User: The target is a cell wall-binding protein from Erwiniaceae, possibly a single domain of it: MKKLRILSAAAIVFALAGCNSEPSETDITQAVQKNIDDANARVQKMAGSAIQTDGFMTKLHSLRKISCDQAGKGAQYNCKVEVDITAPFVGERKSVTQISLVKDNGSWDVVQ

The starting binder is an antibody Fv: VH: QVQLQESGPGLVKPSQTLSLTCSFSGFKNYIGKTPTGWIRQPSGKGLEWLAYIGSLGLTGYNPSLKSRLTISKDTSKNQVSLKITSVTAADTAVYFCARDFAFIIEYWGQGTLVTVSS VL: DIQMTQSTSSLSASVGDRVTITCRASQRIKGYLAWYQQKPGKAVKLLIYYASNLESGVPSRFSGSGSGTDYTLTISSLQQEDFATYFCQQLYSSTWTFGQGTKLEIK

Backbone model:
């Protein structure tokens, strides 16, 4: 926890409860971008070179972290974010949504 | 081994709200990596796409039904839900949840029959 | 919306026969088409994607072909387990539409 010196000092007891354990906005953005890149790669792989895929691709324009809450036990977090994204069937939309994340092998992944 | 299971009320009265739930198993923590959605099949008729929701909470709806549909997800329960308001006999169908993979419906549930009757 | 028409609602054939099921789109869909198999009491199964690509785990007796508006699913040697209803689906537009289905009955 880097937000407050008093919180950091008081959190010798409380630091284990939730100091820097939740994903940062950068962590969430990287996890979301990885999720999008994986989905787009699957579309391109299944379509091959012969089928135009532009309408089936997802693009993240921006992401803002609003909050995160720990989900049950372990390293899973439910995070409320504002996203500006172009997606199939939706087009470009800016909306608030919840994204679930888990830390796996030192990085954050979008999970269910 | 990927499995999807629909859960619904079986019988709903006209004008009520139909609520359906899709539960997932066999996915390695990544239900949110691909869109999940709902398709229905009235008796003796073809398939009709209803709605989807992706990992980022973005939704798409069949334009002809959009005003009556709400899709949502609960990732902690590994579930996707659909609500259809103001149901009529025309909403009687087998309802499937399905998981899209590169905009191809690769995984389907076995379906749950919903009958709208007085 | 792009309408998908399967003009044959029911077919009868014997084990070992070559079976062809057709699907026509109301406009050109550039090969953005999938084929599905539906059996009573079972989950719907994807067979063919992007008109001609065989889904993993689907027997090689299944194949797809076509272009423009006209597409076919072929079963080269019909087996007992192939008794089912077959649907085409276009994925060219953002509003997915399906054919009405062709029920394959084994004599």
């Amino acid at each position: 926890m880097k937000k407050l010196r008093i919180l950091s000092a008081a959190a010798i007891v409380f630091a284990l409860a939730g100091c820097n354990s939740e994903p940062s906005e950068t962590d969430i953005t990287q996890a979301v971008q990885k999720n999008i890149d994986d989905a787009n790669a699957r579309v391109q792989k299944m379509a091959g070179s012969a089928i135009q895929t532009d309408g089936f691709m997802t693009k993240l324009h921006s992401l803002r972290k609003i909050s995160c809450d720990q989900a049950g036990k372990g390293a899973q977090y439910n995070c409320k974010v504002e996203v500006d994204i172009t997606a199939p069937f939706v087009g470009e939309r800016k909306s608030v949504t919840q994204i679930s994340l888990v830390k796996d092998n030192g990085s954050w992944d979008v999970v269910q | 081994q990927v499995q999807l299971q629909e859960s619904g009320p079986g019988l709903v009265k006209p004008s009520q709200t139909l609520s359906l739930t899709c539960s997932f198993s066999g996915f390695k923590n990544y239900i949110g990596k691909t869109p999940t959605g709902w398709i229905r099949q009235p008796s003796g008729k073809g398939l009709e796409w209803l709605a989807y929701i992706g990992s980022l909470g973005l939704t798409g709806y069949n334009p002809s039904l959009k005003s009556r549909l709400t899709i949502s997800k609960d990732t902690s329960k590994n579930q996707v839900s659909l609500k259809i308001t103001s149901v009529t006999a025309a909403d009687t169908a087998v309802y499937f949840c399905a998981r899209d993979f590169a905009f191809i419906i690769e995984y389907w549930g076995q379906g749950t029959l919903v009958t709208v009757s007085s | 919306d792009i309408q998908m028409t399967q003009s044959t609602s029911s077919l009868s054939a014997s084990v070992g026969d070559r079976v062809t099921i057709t699907c026509r789109a109301s406009q050109r869909i550039k090969g953005y088409l999938a084929w599905y198999q539906q059996k009573p009491g079972k989950a719907v199964k994807l067979l063919i994607y992007y008109a001609s690509n065989l889904e993993s785990g689907v027997p090689s007796r299944f194949s797809g072909s076509g272009s423009g508006t006209d597409y076919t699913l072929t079963i080269s040697s019909l087996q007992q387990e192939d008794f089912a209803t077959y649907f085409c689906q276009q994925l060219y537009s953002s509003t997915w539409t399906f054919g009405q289905g062709t029920k394959l009955e084994i004599k």

Where do they meet?

Model: The Fv covers a helical face bearing Arg42, Val43, Met46 and Phe56, the loop around Pro88 and Phe89, and neighbouring strands. Target residues have no prefix, antibody residues take H: or L:, and numbering is sequential along each chain. All structures and binding changes here are computed predictions, not laboratory measurements. Each mutant is built on and compared with the reference, the best design so far.

User: What does H:A102K do in CDR-H3?

Model: It comes out behind in the prediction. H:Ala102 rests against Arg42 and Val43, whereas the lysine mutant cannot be placed reliably. A long, positive side chain probably fits poorly beside Arg42.

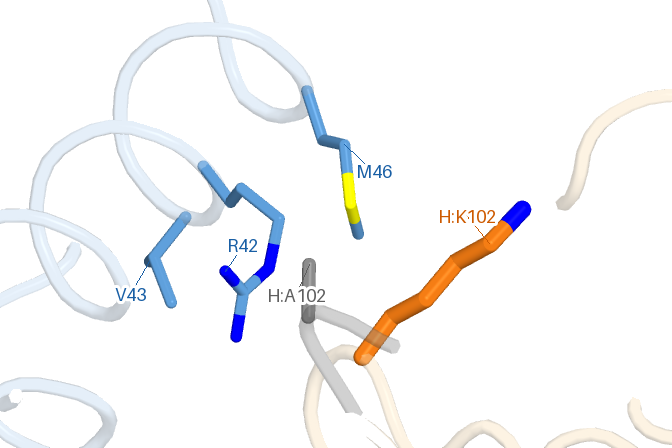
H:A102K is shown with the old side chain gray, the new one orange, and target Arg42, Val43 and Met46 blue. Throughout, dashed lines are the polar contacts of just the one model drawn; only those that persist from model to model count as bonds in the text.

User: And H:I104N, in the same loop?

Model: The prediction is about level, so isoleucine stays. It lies against Met46, which asparagine only grazes. Elsewhere, H:Gly32 gains a backbone hydrogen bond with Val111, and H:Phe103 trades Pro88 and Phe89 for Met46. These changes may cancel out.

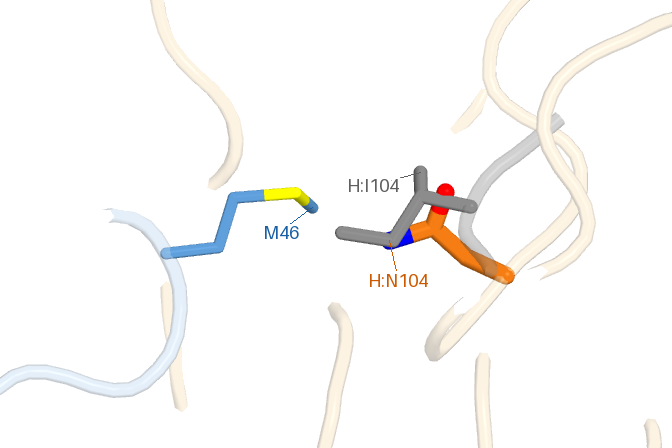
H:I104N is shown beside target Met46.

User: What about H:L58H in CDR-H2?

Model: It roughly ties with the reference and is not kept. Leucine skims Ile85, Ala87 and Ser95, while histidine sits more closely against the first two, without a predicted benefit.

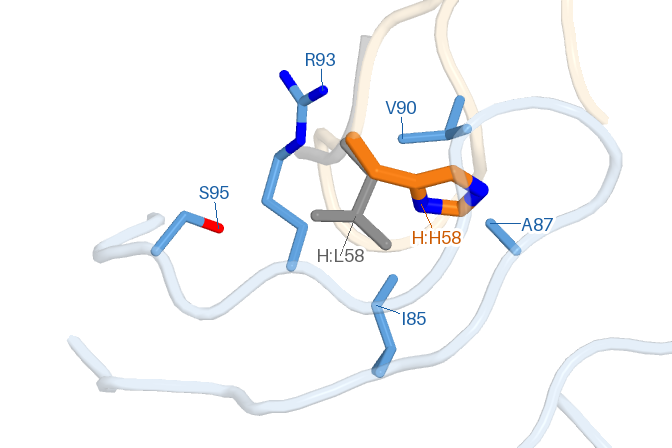
H:L58H appears with target Ile85, Ala87, Val90, Arg93 and Ser95.

User: How does L:Y50H fare in CDR-L2?

Model: This mutant falls behind. Tyrosine covers Met46, Ala47 and Ile51, and with histidine the binding arrangement becomes uncertain. The smaller, more polar ring seems a poor match for that hydrophobic patch.

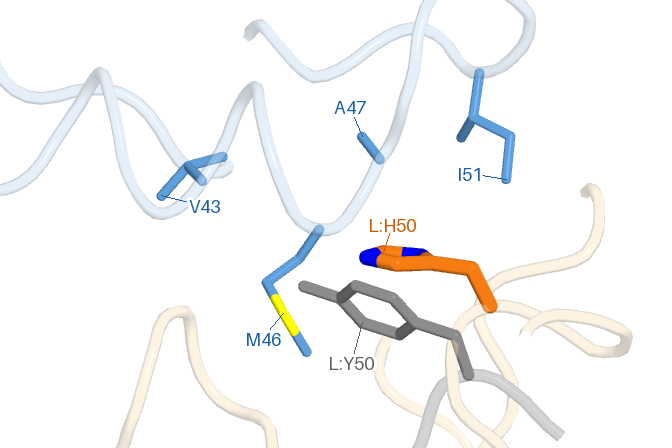
L:Y50H appears with target Val43, Met46, Ala47 and Ile51.

User: Back in CDR-H3, what about H:F103G?

Model: It comes out far ahead in the prediction and becomes the reference. Phenylalanine contacts Val43, Phe56, Pro88 and Phe89, while glycine hardly reaches Phe56 and Phe89. The antibody shifts: H:Tyr30 meets Asp38 and Ala39, and the H:Asn29 backbone hydrogen-bonds to target Asn35 in place of H:Ser55. H:Leu56 leaves Val32, and H:Thr75 leaves Gln112. Removing the ring may let the whole interface seat better.

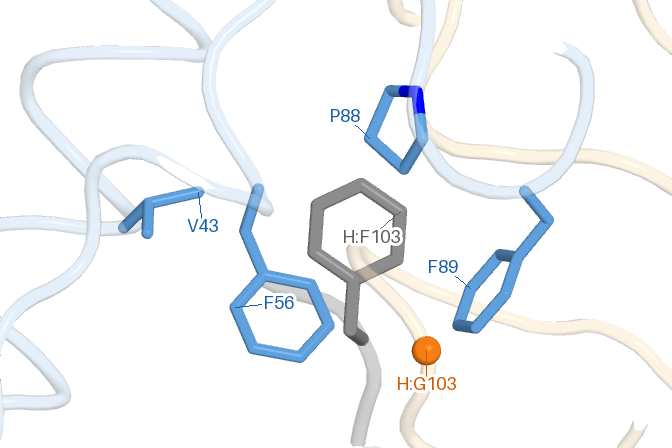
H:F103G is drawn with target Val43, Phe56, Pro88 and Phe89.

User: What happens with H:Y30R in CDR-H1?

Model: The prediction puts it behind. Tyrosine lies on Asp38 and Ala39, but arginine finds no stable partner, despite its potential to pair with aspartate. The antibody moves, losing the backbone hydrogen bonds from H:Asn29 and H:Ile31 to target Asn35. The ring may help hold this loop against the helix.

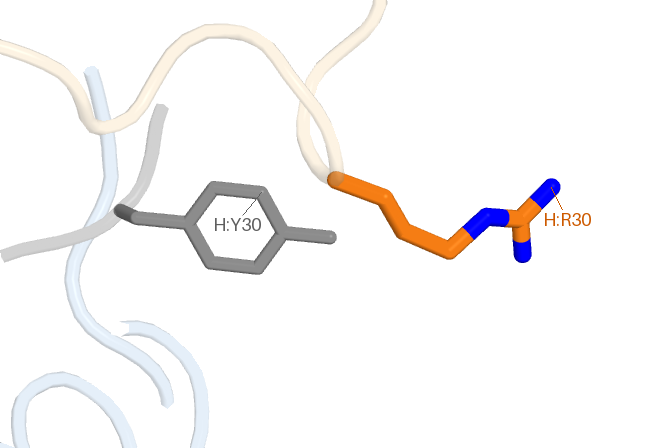
H:Y30R is shown with the old binder laid onto the new pose and no target residue close enough to draw.

User: And H:A102D?

Model: It trails the reference. Alanine now sits against Phe56, while aspartate only brushes Val43 and Phe56. Met46 also loses its contact with H:Phe101 and its backbone hydrogen bond with L:Asn53. Taken with lysine, this suggests that extra size or charge is unwelcome here.

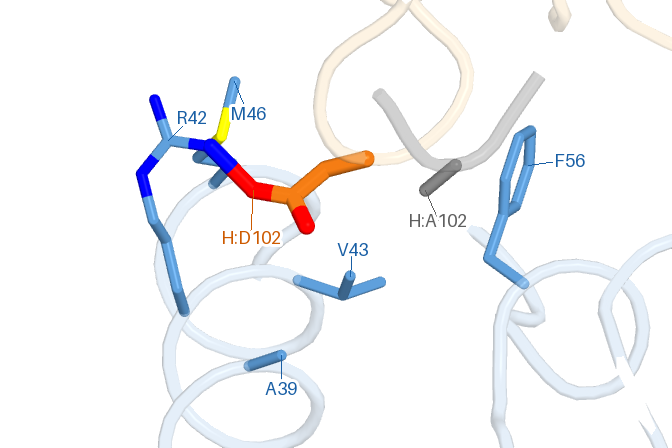
H:A102D appears among target Ala39, Arg42, Val43, Met46 and Phe56.

User: What does H:K33A do in CDR-H1?

Model: It comes out ahead and joins H:F103G in the reference. Lysine contacts Ala39, Asn40 and Val43 and hydrogen-bonds to Asn40, Thr58 and the Phe56 backbone. Alanine only grazes Ala39 and Thr58. Burying lysine's charge may cost more than those bonds repay.

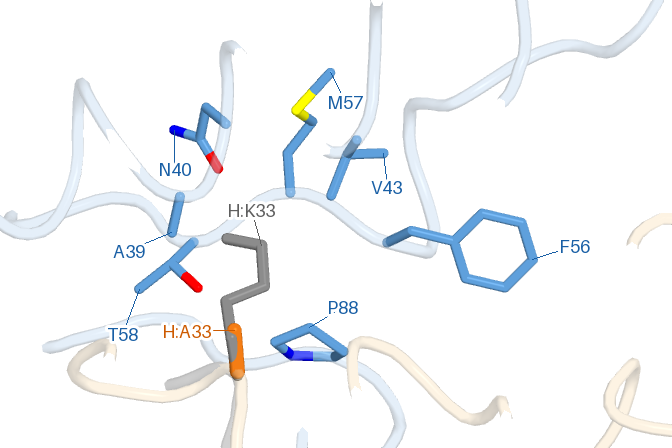
H:K33A is drawn with target residues including Ala39, Asn40, Val43, Phe56 and Thr58.

User: How about L:Y50V?

Model: The result is essentially unchanged, and tyrosine stays. Valine keeps tyrosine's contacts with Ile51 and Phe56 but gives up Met46 and Ala47, and L:Asn53 loses its hydrogen bond. A smaller hydrophobic side chain apparently suffices.

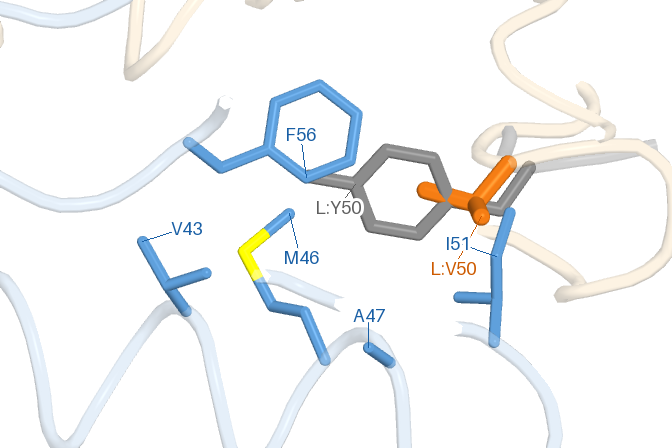
L:Y50V appears with target Val43, Met46, Ala47, Ile51 and Phe56.

User: And H:I104W?

Model: That replacement lands far behind in the prediction. Isoleucine now scarcely reaches Met46. Tryptophan presses on Phe56, but L:Leu91 loses Phe56, L:Ser94 loses Phe89 and H:Leu56 loses its packing against Thr97. The bulky ring probably disturbs the fit of both chains.

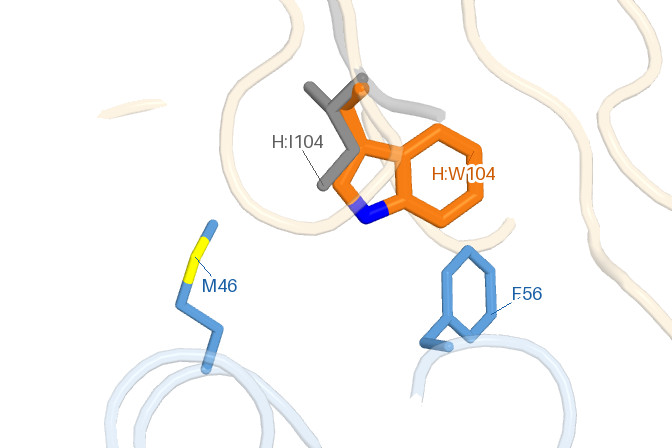
H:I104W is shown beside target Met46 and Phe56.

User: What does L:Y50G give?

Model: It falls far behind. Glycine removes the side chain covering Met46, Ala47, Ile51 and Phe56, and no dependable arrangement emerges, plausibly because this patch is left bare.

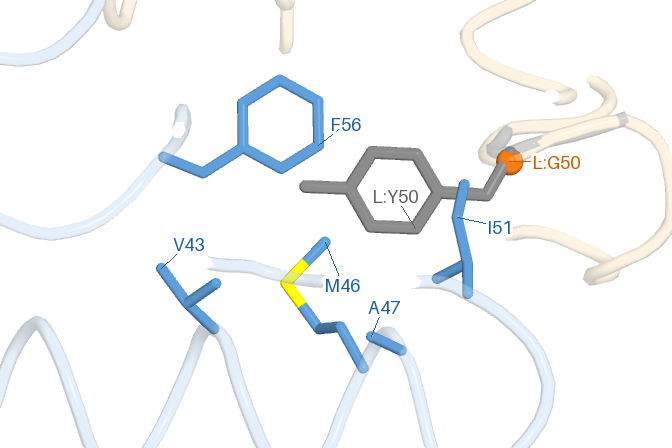
L:Y50G is laid onto the earlier pose, with target Val43, Met46, Ala47, Ile51 and Phe56.

User: And L:Y50S?

Model: Serine also comes out far behind. This mutant cannot be placed reliably either, so what remains of tyrosine's contacts is unknown. Alongside histidine, valine and glycine, it suggests that the position needs hydrophobic bulk, though not necessarily a ring.

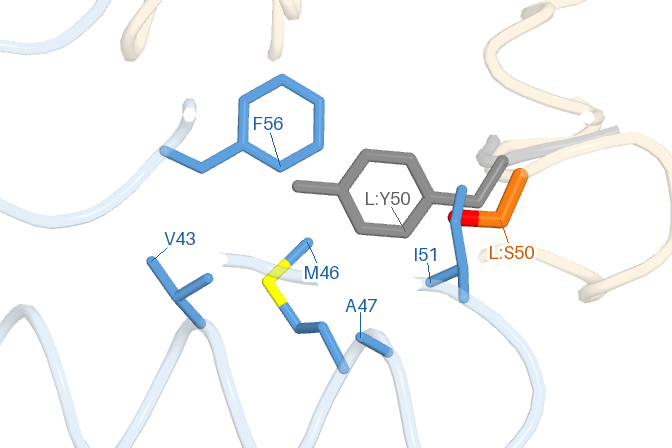
L:Y50S is overlaid on the earlier pose, beside target Val43, Met46, Ala47, Ile51 and Phe56.

User: How does H:A102W compare?

Model: It finishes behind the reference. Tryptophan keeps alanine's contact with Phe56 and adds Val43 and Pro88, but H:Phe101 loses Ala39 and L:Leu91 loses Phe56. All three replacements here are larger than alanine, so limited room is a plausible common cause.

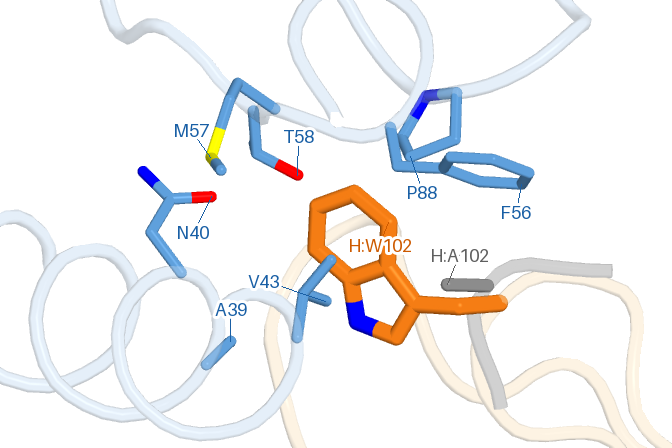
H:A102W is drawn with target residues including Ala39, Val43, Phe56 and Pro88.

User: What about L:W96F in CDR-L3?

Model: It comes out about even, leaving the reference as it is. Either ring rests against Phe89, so the smaller one seems adequate, although H:Tyr30 loses a contact with Arg42.

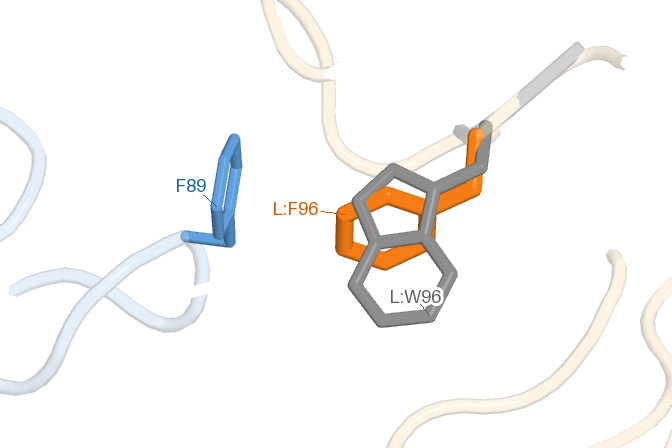
L:W96F is shown beside target Phe89.

User: What happens with H:P35N in CDR-H1?

Model: The prediction places it far ahead, and it is carried forward. Neither proline nor asparagine makes lasting contact with the target, and the only gain is L:Leu91 meeting Phe89. The contacts hardly explain so large a change, though replacing a rigid proline might let nearby loops settle differently.

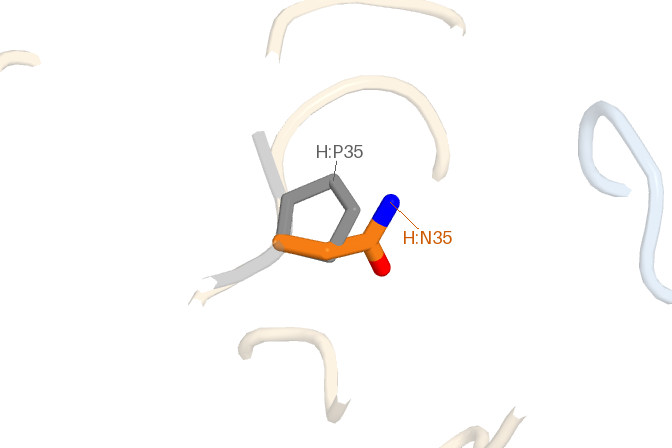
H:P35N is shown with no target residue close enough to draw.

User: And H:G103W?

Model: It comes out behind. Where glycine just brushes Phe89, tryptophan contacts Pro88 and Val90 and hydrogen-bonds to the Pro88 backbone. Other gains include a salt bridge from H:Lys28 to Asp38, but H:Ile31 loses Val32, H:Tyr52 loses Val90 and L:Leu91 loses Phe89. As with phenylalanine, a ring here seems to compromise the wider fit.

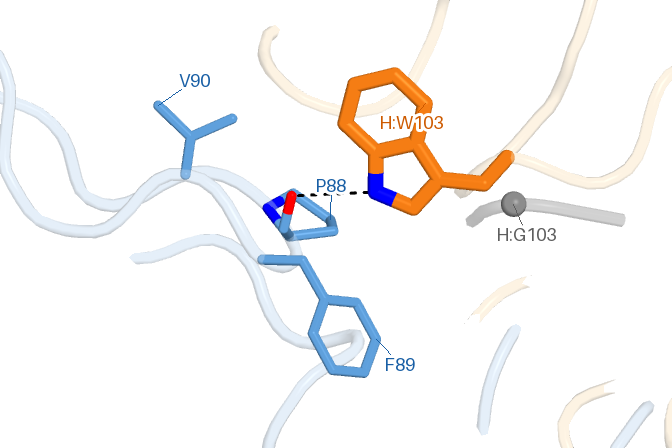
H:G103W appears with target Pro88, Phe89 and Val90.

User: Which design ranks highest overall?

Model: The mutant carrying H:K33A/H:P35N/H:F103G, which comes out far ahead of the start and has a confidently predicted interface. Its sequence is: VH: QVQLQESGPGLVKPSQTLSLTCSFSGFKNYIGATNTGWIRQPSGKGLEWLAYIGSLGLTGYNPSLKSRLTISKDTSKNQVSLKITSVTAADTAVYFCARDFAGIIEYWGQGTLVTVSS VL: DIQMTQSTSSLSASVGDRVTITCRASQRIKGYLAWYQQKPGKAVKLLIYYASNLESGVPSRFSGSGSGTDYTLTISSLQQEDFATYFCQQLYSSTWTFGQGTKLEIK

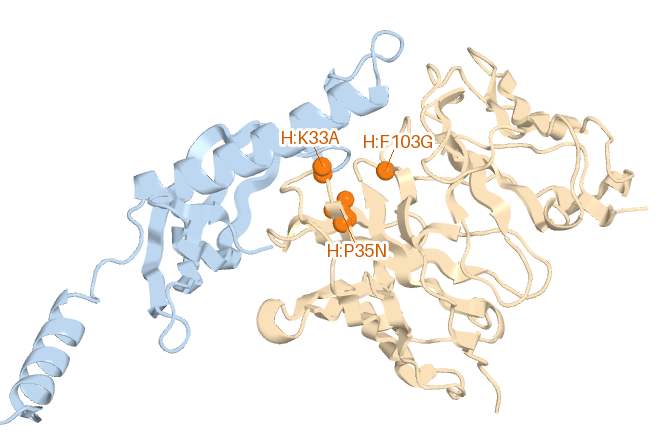
The final complex shows the target pale blue, the binder pale orange and the side chains that differ from the start as orange spheres.

User: What does this target want from a binder?

Model: The predictions favor broad hydrophobic coverage. L:Tyr32, L:Tyr49 and L:Tyr50 share the patch around Met46, Ile51 and Phe56, while L:Leu91 and L:Trp96 meet Phe89. H:Tyr30, H:Ile31 and H:Phe101 line the helix, and H:Tyr52, H:Leu56 and H:Leu58 cover the strands. Backbone hydrogen bonds to target Asn35, Ser95 and Thr97, plus a salt bridge from H:Glu106 to Arg42, add polar contacts. Many of these roles rest on the modelled structure alone.

Among the mutants, the predictions favor tyrosine or valine at L:50, tyrosine over arginine at H:30, and either tryptophan or phenylalanine at L:96. They also favor alanine at H:33 and H:102, glycine at H:103, and asparagine over proline at H:35. They argue against histidine, serine or glycine at L:50, charge at H:33 or H:102, and large rings at H:102 through H:104, even when those rings add contacts of their own.